# Designing a nanobody against a DUF2141 protein

The target is a DUF2141 domain-containing protein from Cyclobacteriaceae.

Target sequence: MFQLIFLLISLFSFQSNQASLELRIENAKNDQGLVRVLVFNQADGFPDKAGKAVRMANLSIKNKIAVITFDDLPPGNYAIAVFHDSSKSGKIRTNLVGFPLDRYGFSNNATGIMGPPSFEKAAFPITTGKNSITISMR

Starting nanobody, numbered sequentially along its chain: EVQLVESGGGLVQPGGSLRLSCAASDYISRVSAVGWYRQAPGKGREFVAAILRGGKLLYADSVKGRFTISRDNSKNTVYLQMNSLRAEDTAVYYCAALDRYNPLKRYWGQGTQVTVSS

In silico complex, binder last:
Amino acid sequence: MFQLIFLLISLFSFQSNQASLELRIENAKNDQGLVRVLVFNQADGFPDKAGKAVRMANLSIKNKIAVITFDDLPPGNYAIAVFHDSSKSGKIRTNLVGFPLDRYGFSNNATGIMGPPSFEKAAFPITTGKNSITISMR
Amino acid sequence: EVQLVESGGGLVQPGGSLRLSCAASDYISRVSAVGWYRQAPGKGREFVAAILRGGKLLYADSVKGRFTISRDNSKNTVYLQMNSLRAEDTAVYYCAALDRYNPLKRYWGQGTQVTVSS
């Protein structure tokens, strides 16, 4: 009796706490290098402080697309920053005048006025069960 | 790394004026924009005004006609003249600079308090 109840509670708790996010990242310039992903659940550190991210990934690119599923996410608000690291340097390439040569993007395809968007502008809800979003890099 | 030092905050009555200053530790060649954000209690940081490297000026709609951003290149300093201040302008004002080469990197000052109250 108690072991069956314990198993049912464990299954229910696992099911009730589980959210997954399928992230599709489109519009890479080519298939060379990696797409680097930072996932945040707070404004602090968004979008560039890896130590403040709750998830990170480095993704291979096929047909200018990168895809990942993040499992075991607590429900809540998240914001995502991505960039195509075409040289595998860990940094966005720029031309001689400072314009980015590597593509990048944010959840909700958010933009900022002076620099990256705020966490709030890029934030989207993750709920229990399956979630999916697409980021189109620019 | 760019360091930003704000000054000029304080307490002012509605309709009054303040001038904020932001001194940068590095020259304009290391940033693509310098400007101001503000954060009222319980809210996120919101854009106020910026001056781009090429001289273009940007203003939030809420401050157009009341606030003026300017730059003194010889002092490596950006100013925000705030006129016709209202209670809703009460916030911590942050100087911000955008890295010239990394569009994801923005530098922040420590902030200066502006309080508009009667």

All structures and binding outcomes here are computed predictions, and none has been measured.

## 1. Leu98Phe

Q: What happens when Leu98 in the binder's CDR3 becomes phenylalanine?

A: The replacement is predicted to weaken binding greatly. Leu98 rests against target Gly115, whereas the new design cannot be placed reliably on the target. Glycine has no side chain, so leucine lies against backbone, which may leave little room for a rigid ring. The starting design remains the current lead.

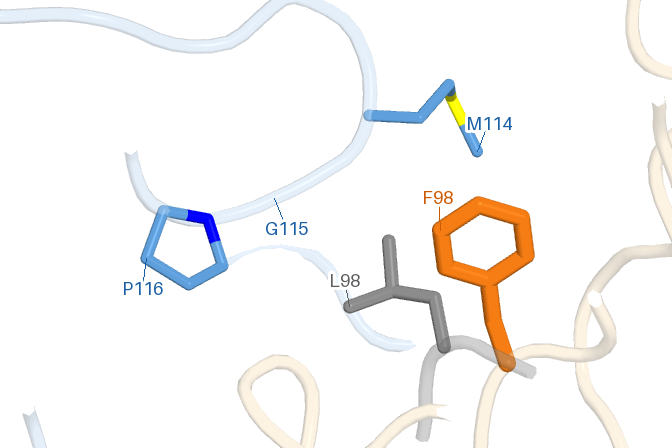
Leu98Phe near target Met114, Gly115 and Pro116, with the old side chain gray, the new one orange and target residues blue. The close-ups each come from a single predicted structure, whose polar contacts are dashed; the discussion ignores those that don't recur across predictions.

## 2. Lys105Met

Q: How does Lys105Met, which removes a CDR3 charge, affect binding?

A: Binding is predicted to weaken, so lysine stays. Binder Lys105 sits near the similarly charged target Lys49, and a neutral side chain might be expected to ease repulsion. Yet the methionine design has no dependable bound structure, and the contacts do not explain the loss.

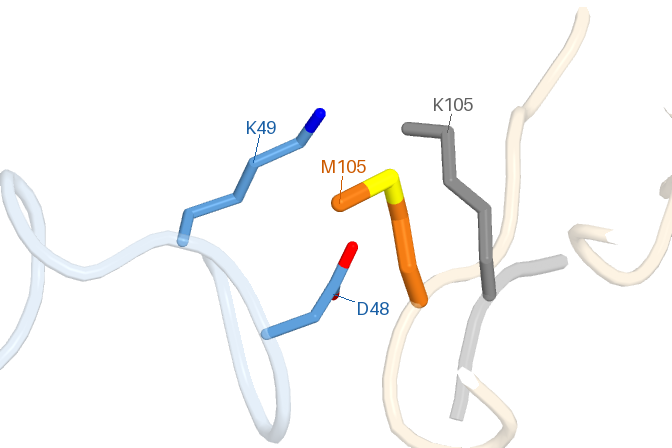
Lys105Met beside target Asp48 and Lys49.

## 3. Arg100Lys

Q: What follows from Arg100Lys in CDR3?

A: Predicted binding is about the same, and arginine is retained. It grazes target Leu96, Val97 and Gly98, while lysine brushes Val97 and Gly98. Both are long and positively charged, probably making them interchangeable at such a light contact.

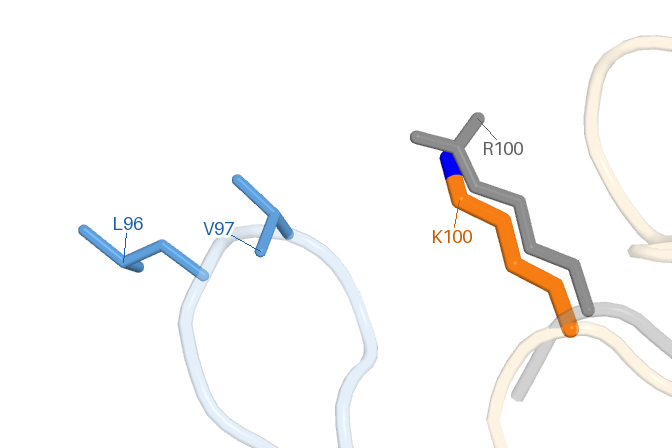
Arg100Lys with target Leu96 and Val97.

## 4. Leu52Phe

Q: What happens when Leu52 in CDR2 becomes phenylalanine?

A: This is predicted to strengthen binding. Leucine makes no consistent contact, but phenylalanine just reaches target Ile113 and Met114. The larger ring may help cover these nonpolar loop residues, although the contact is light. The design becomes the current lead.

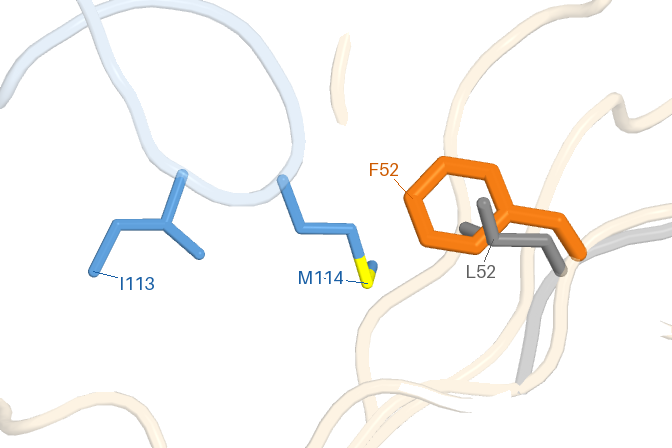
Leu52Phe with target Ile113 and Met114.

## 5. Leu104Pro

Q: How does the current lead respond to Leu104Pro in CDR3?

A: Proline is predicted to weaken binding sharply and is dropped. Binder Leu104 nestles against target Ile92, Tyr104 and Phe106, a hydrophobic patch formed by loop and strand residues. With proline, no convincing complex emerges. Its short ring probably covers the patch poorly and may also distort the CDR3 backbone.

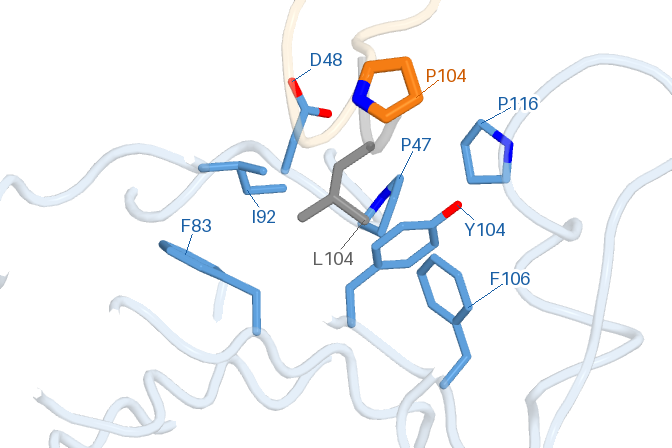
Leu104Pro overlaid on the earlier pose, with target residues including Ile92, Tyr104 and Phe106.

## 6. Leu104Arg

Q: What does Leu104Arg do at the same position?

A: Much weaker binding is predicted, so leucine stays. The design has no reliable placement on the target. Arginine has ample reach, but it would bring a charge among target Ile92, Tyr104 and Phe106, where burial is likely costly. Together with proline, this suggests that both shape and nonpolar character matter.

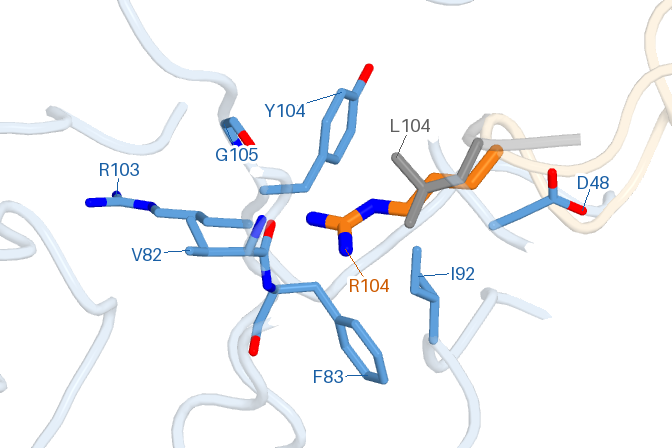
Leu104Arg overlaid on the earlier pose, with target residues including Asp48, Phe83, Ile92 and Tyr104.

## 7. Tyr101Gly

Q: What is the effect of removing a CDR3 side chain through Tyr101Gly?

A: The replacement is predicted to leave binding essentially unchanged and is not kept. Tyrosine lies against target Thr94 and Gly98, while glycine only skims target Ile92 and Thr94. Binder Pro103 loses its packing with target Tyr104, but binder Arg100 gains a hydrogen bond to the backbone of target Leu96. These shifts may offset one another.

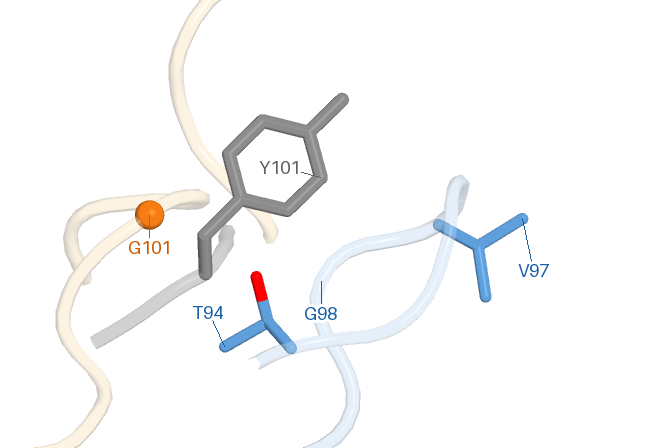
Tyr101Gly near target Thr94, Val97 and Gly98.

## 8. Leu98Lys, Arg100Asn and Asn102His

Q: How do Leu98Lys, Arg100Asn and Asn102His act together in CDR3?

A: They are predicted to weaken binding greatly, and none is carried forward. In the current lead, Leu98 meets target Gly115, Arg100 hydrogen-bonds to the backbone of target Val97, and Asn102 grazes target Ile92. The new complex is too uncertain to assign contacts. A charge at position 98 or a shorter side chain at 100 could be responsible, but no replacement is isolated.

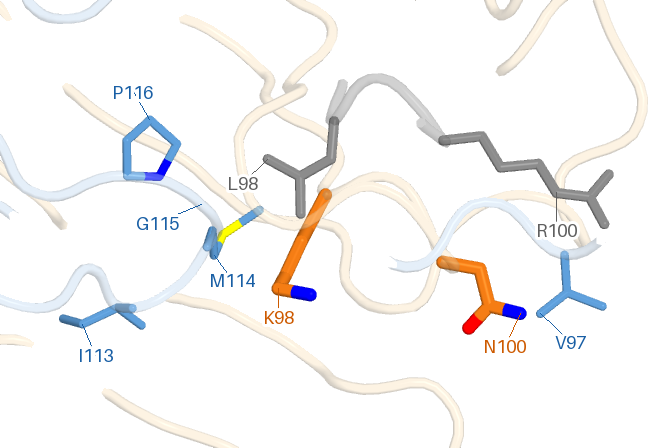
Leu98Lys and Arg100Asn with target Val97 and Ile113 through Pro116.

## 9. Leu98Asn, Pro103Ser and Leu104Val

Q: What comes of combining Leu98Asn, Pro103Ser and Leu104Val in CDR3?

A: Predicted binding falls steeply, leaving the current lead in place. All three original residues pack against the target: Leu98 at Gly115, Pro103 at Ile92, Pro100 and Tyr104, and Leu104 at its hydrophobic patch. No trustworthy bound arrangement remains. Smaller or more polar side chains plausibly give up too much nonpolar contact, though their separate effects are unknown.

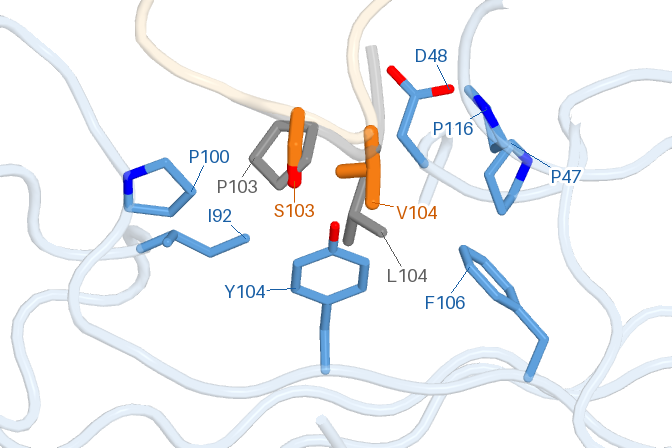
Leu104Val and Pro103Ser overlaid on the earlier pose, with target residues including Ile92, Pro100, Tyr104 and Phe106.

## 10. Leu58Ile

Q: How does Leu58Ile in CDR2 fare?

A: No appreciable change in binding is predicted, and leucine stays. Isoleucine sits more snugly against target Ile113, which leucine only brushes here. The two have the same size and similar chemistry, so moving the branch point apparently adds little.

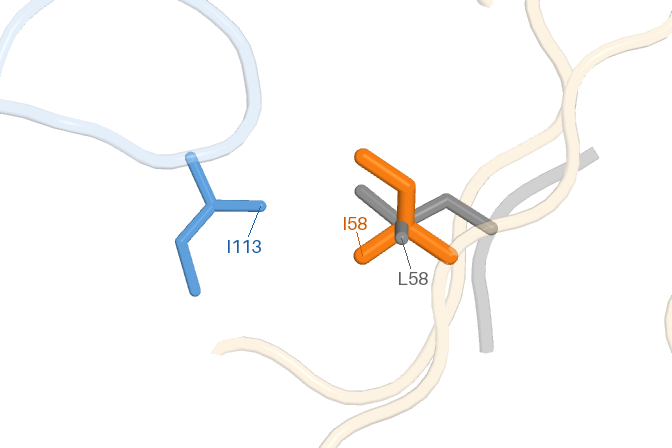
Leu58Ile beside target Ile113.

## 11. Ala50Met

Q: What happens when Ala50 in CDR2 becomes methionine?

A: The replacement is predicted to weaken binding severely and is discarded. Alanine's methyl group sits against target Met114, while the methionine design yields no credible complex. A longer binder side chain probably takes up space that target Met114 needs.

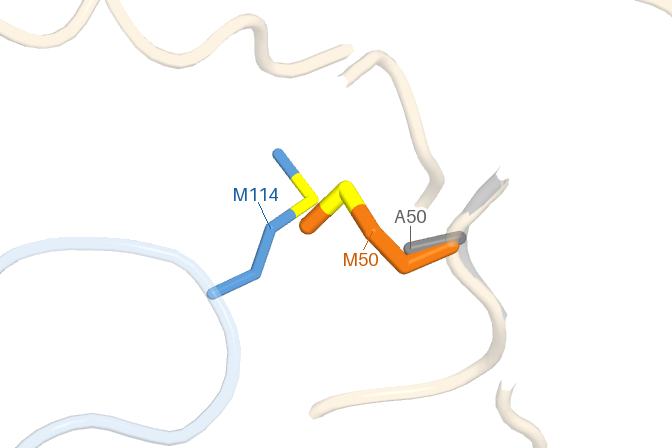
Ala50Met overlaid on the earlier pose beside target Met114.

## 12. Phe52Tyr

Q: What does adding a hydroxyl through Phe52Tyr do in CDR2?

A: Binding is predicted to stay about level, so phenylalanine is retained. Either ring lightly touches target Ile113 and Met114, and the hydroxyl shows no hydrogen bond to the target. The shared ring is the likely advantage over the original leucine.

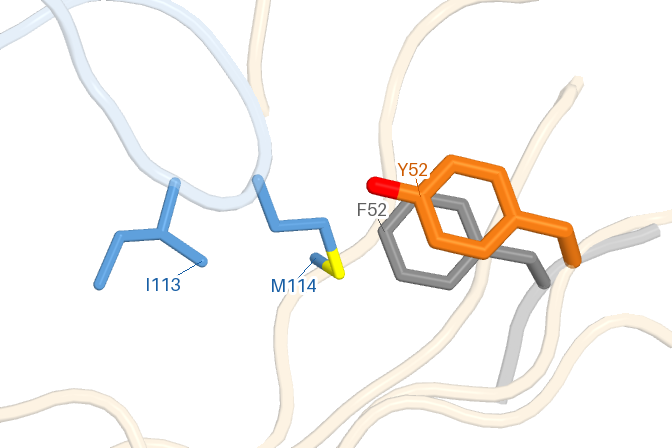
Phe52Tyr with target Ile113 and Met114.

## 13. Arg106Tyr

Q: How does Arg106Tyr in CDR3 affect the design?

A: Tyrosine is predicted to strengthen binding, and this design becomes the current lead. Arginine packs against target Pro116 and hydrogen-bonds to the backbone of Met114 and Pro116. Tyrosine lies along target Met114, Gly115 and Pro116, bonding to the backbone of the latter two. A flat ring with a polar tip seems well suited to this exposed stretch of loop.

Other shifts may contribute. Binder Ser32 and Arg53 gain packing with target Gly98 and Val97, respectively, and binder Arg100 bonds to the backbone of target Leu96. Meanwhile, binder Tyr37 loses its hydrogen bond to the target Met114 backbone, and binder Tyr101 and Pro103 lose packing with target Gly98 and Tyr104, respectively.

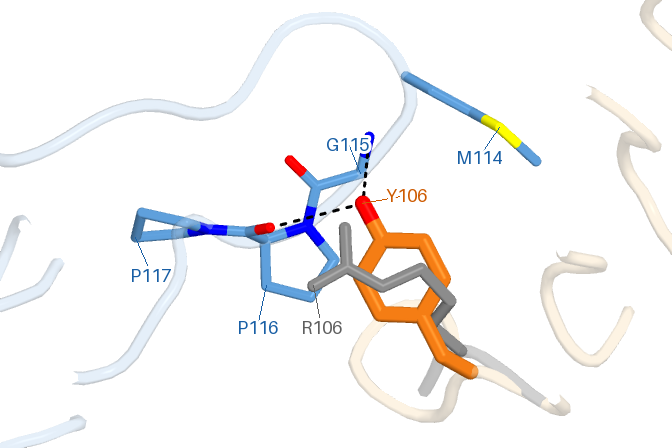
Arg106Tyr with target Met114, Gly115, Pro116 and Pro117.

## 14. Ala50Leu

Q: What follows from Ala50Leu in CDR2?

A: A large loss of binding is predicted, so alanine stays. Its close fit against target Met114 gives way to a design that cannot be positioned with confidence. Branched leucine and flexible methionine are both nonpolar, which points to size as their shared problem.

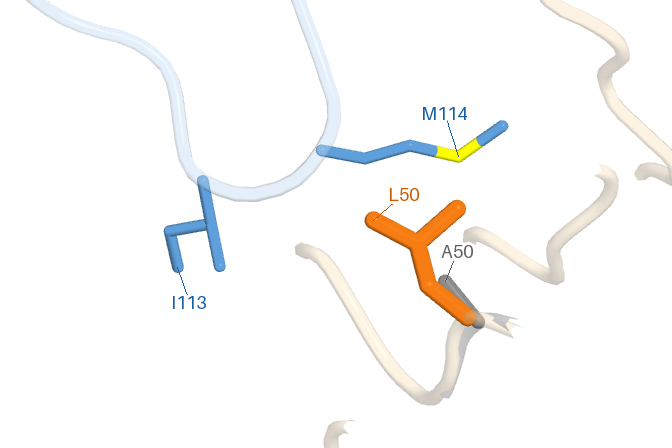
Ala50Leu overlaid on the earlier pose near target Ile113 and Met114.

## 15. Val34Met, Gly54Thr and Leu58Lys

Q: What happens when Val34Met in CDR1 joins Gly54Thr and Leu58Lys in CDR2?

A: Together they are predicted to strengthen binding, and all three enter the current lead. Met34, like valine before it, only grazes target Met114. Thr54 rests against target Val97, whereas glycine had no lasting contact. Lys58 keeps leucine's packing with target Ile113 and adds a hydrogen bond to its backbone, as a hydrocarbon chain ending in an amine can. Binder Ala96 also gains contact with target Met114. The CDR2 contacts offer a plausible explanation, but no single replacement can be credited.

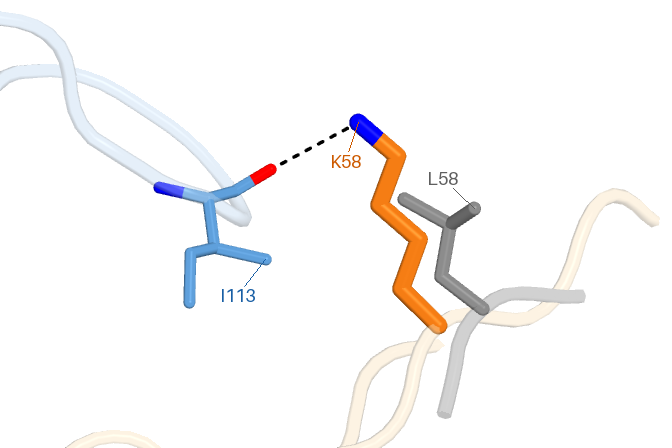
Leu58Lys beside target Ile113.

## 16. Ser32Thr, Ala96Trp and Leu104Arg

Q: What happens when Ser32Thr in CDR1 joins Ala96Trp and Leu104Arg in CDR3?

A: The combination is predicted to weaken binding greatly and is not kept. In the current lead, Ser32 meets target Gly98, Ala96 meets target Met114, and Leu104 meets target Ile92, Phe106 and Pro116. The new design has no dependable bound structure. Leu104Arg was very damaging alone in an earlier design and may suffice to explain this. Tryptophan could also crowd target Met114, but neither it nor threonine is tested separately.

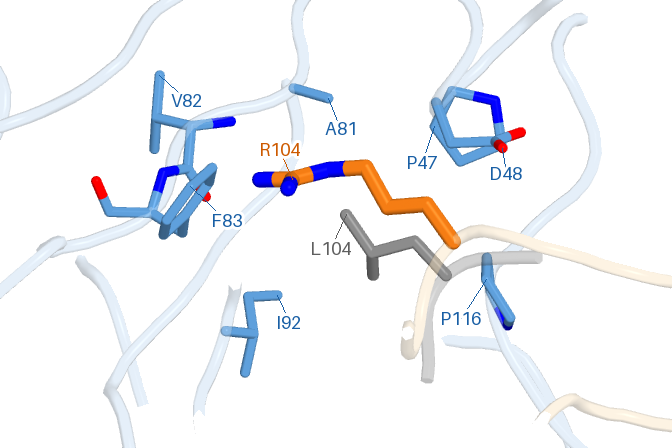
Leu104Arg overlaid on the earlier pose, with target residues including Asp48, Phe83, Ile92 and Pro116.

## The resulting design and what the target favors

Design 15 is the best overall. It carries Val34Met, Leu52Phe, Gly54Thr, Leu58Lys and Arg106Tyr, has a confidently modelled interface, and is predicted to bind far more strongly than the starting nanobody.

Final sequence: EVQLVESGGGLVQPGGSLRLSCAASDYISRVSAMGWYRQAPGKGREFVAAIFRTGKLKYADSVKGRFTISRDNSKNTVYLQMNSLRAEDTAVYYCAALDRYNPLKYYWGQGTQVTVSS

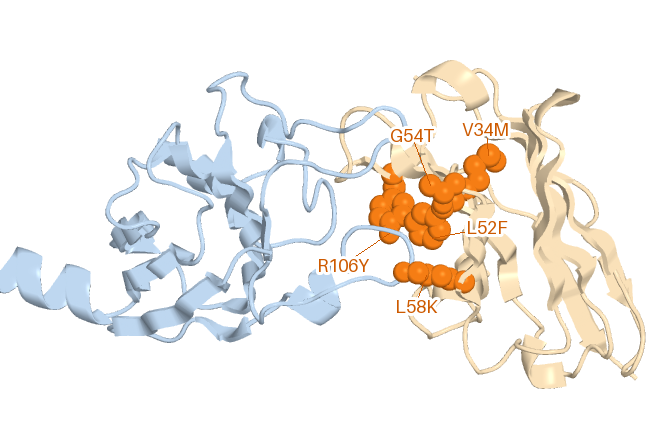
The whole final complex, with the target pale blue, the binder pale orange and side chains that differ from the start as orange spheres.

The predictions favor a binder that surrounds the target loop from Ile113 to Pro116 while leaving room for Met114. Binder Ala33, Phe47, Ala50, Phe52, Ala96, Leu98 and Tyr106 all meet that methionine. Small alanine is preferred at 50, leucine at 98, an aromatic ring at 52, and tyrosine at 106, where it combines packing with backbone hydrogen bonds.

The models also favor nonpolar contact around target Ile92 and Phe106, supplied by binder Leu104 with Pro103 alongside. Binder Thr54 and Lys58, which reach target Val97 and Ile113, are supported only as part of a combination. Binder Lys105, which ends up against target Asp48, is preferred to methionine, while positions 100 and 101 tolerate the single replacements tried.

The predictions argue against bulk at binder position 50, phenylalanine at 98, proline or arginine at 104, and giving up several nonpolar CDR3 contacts at once.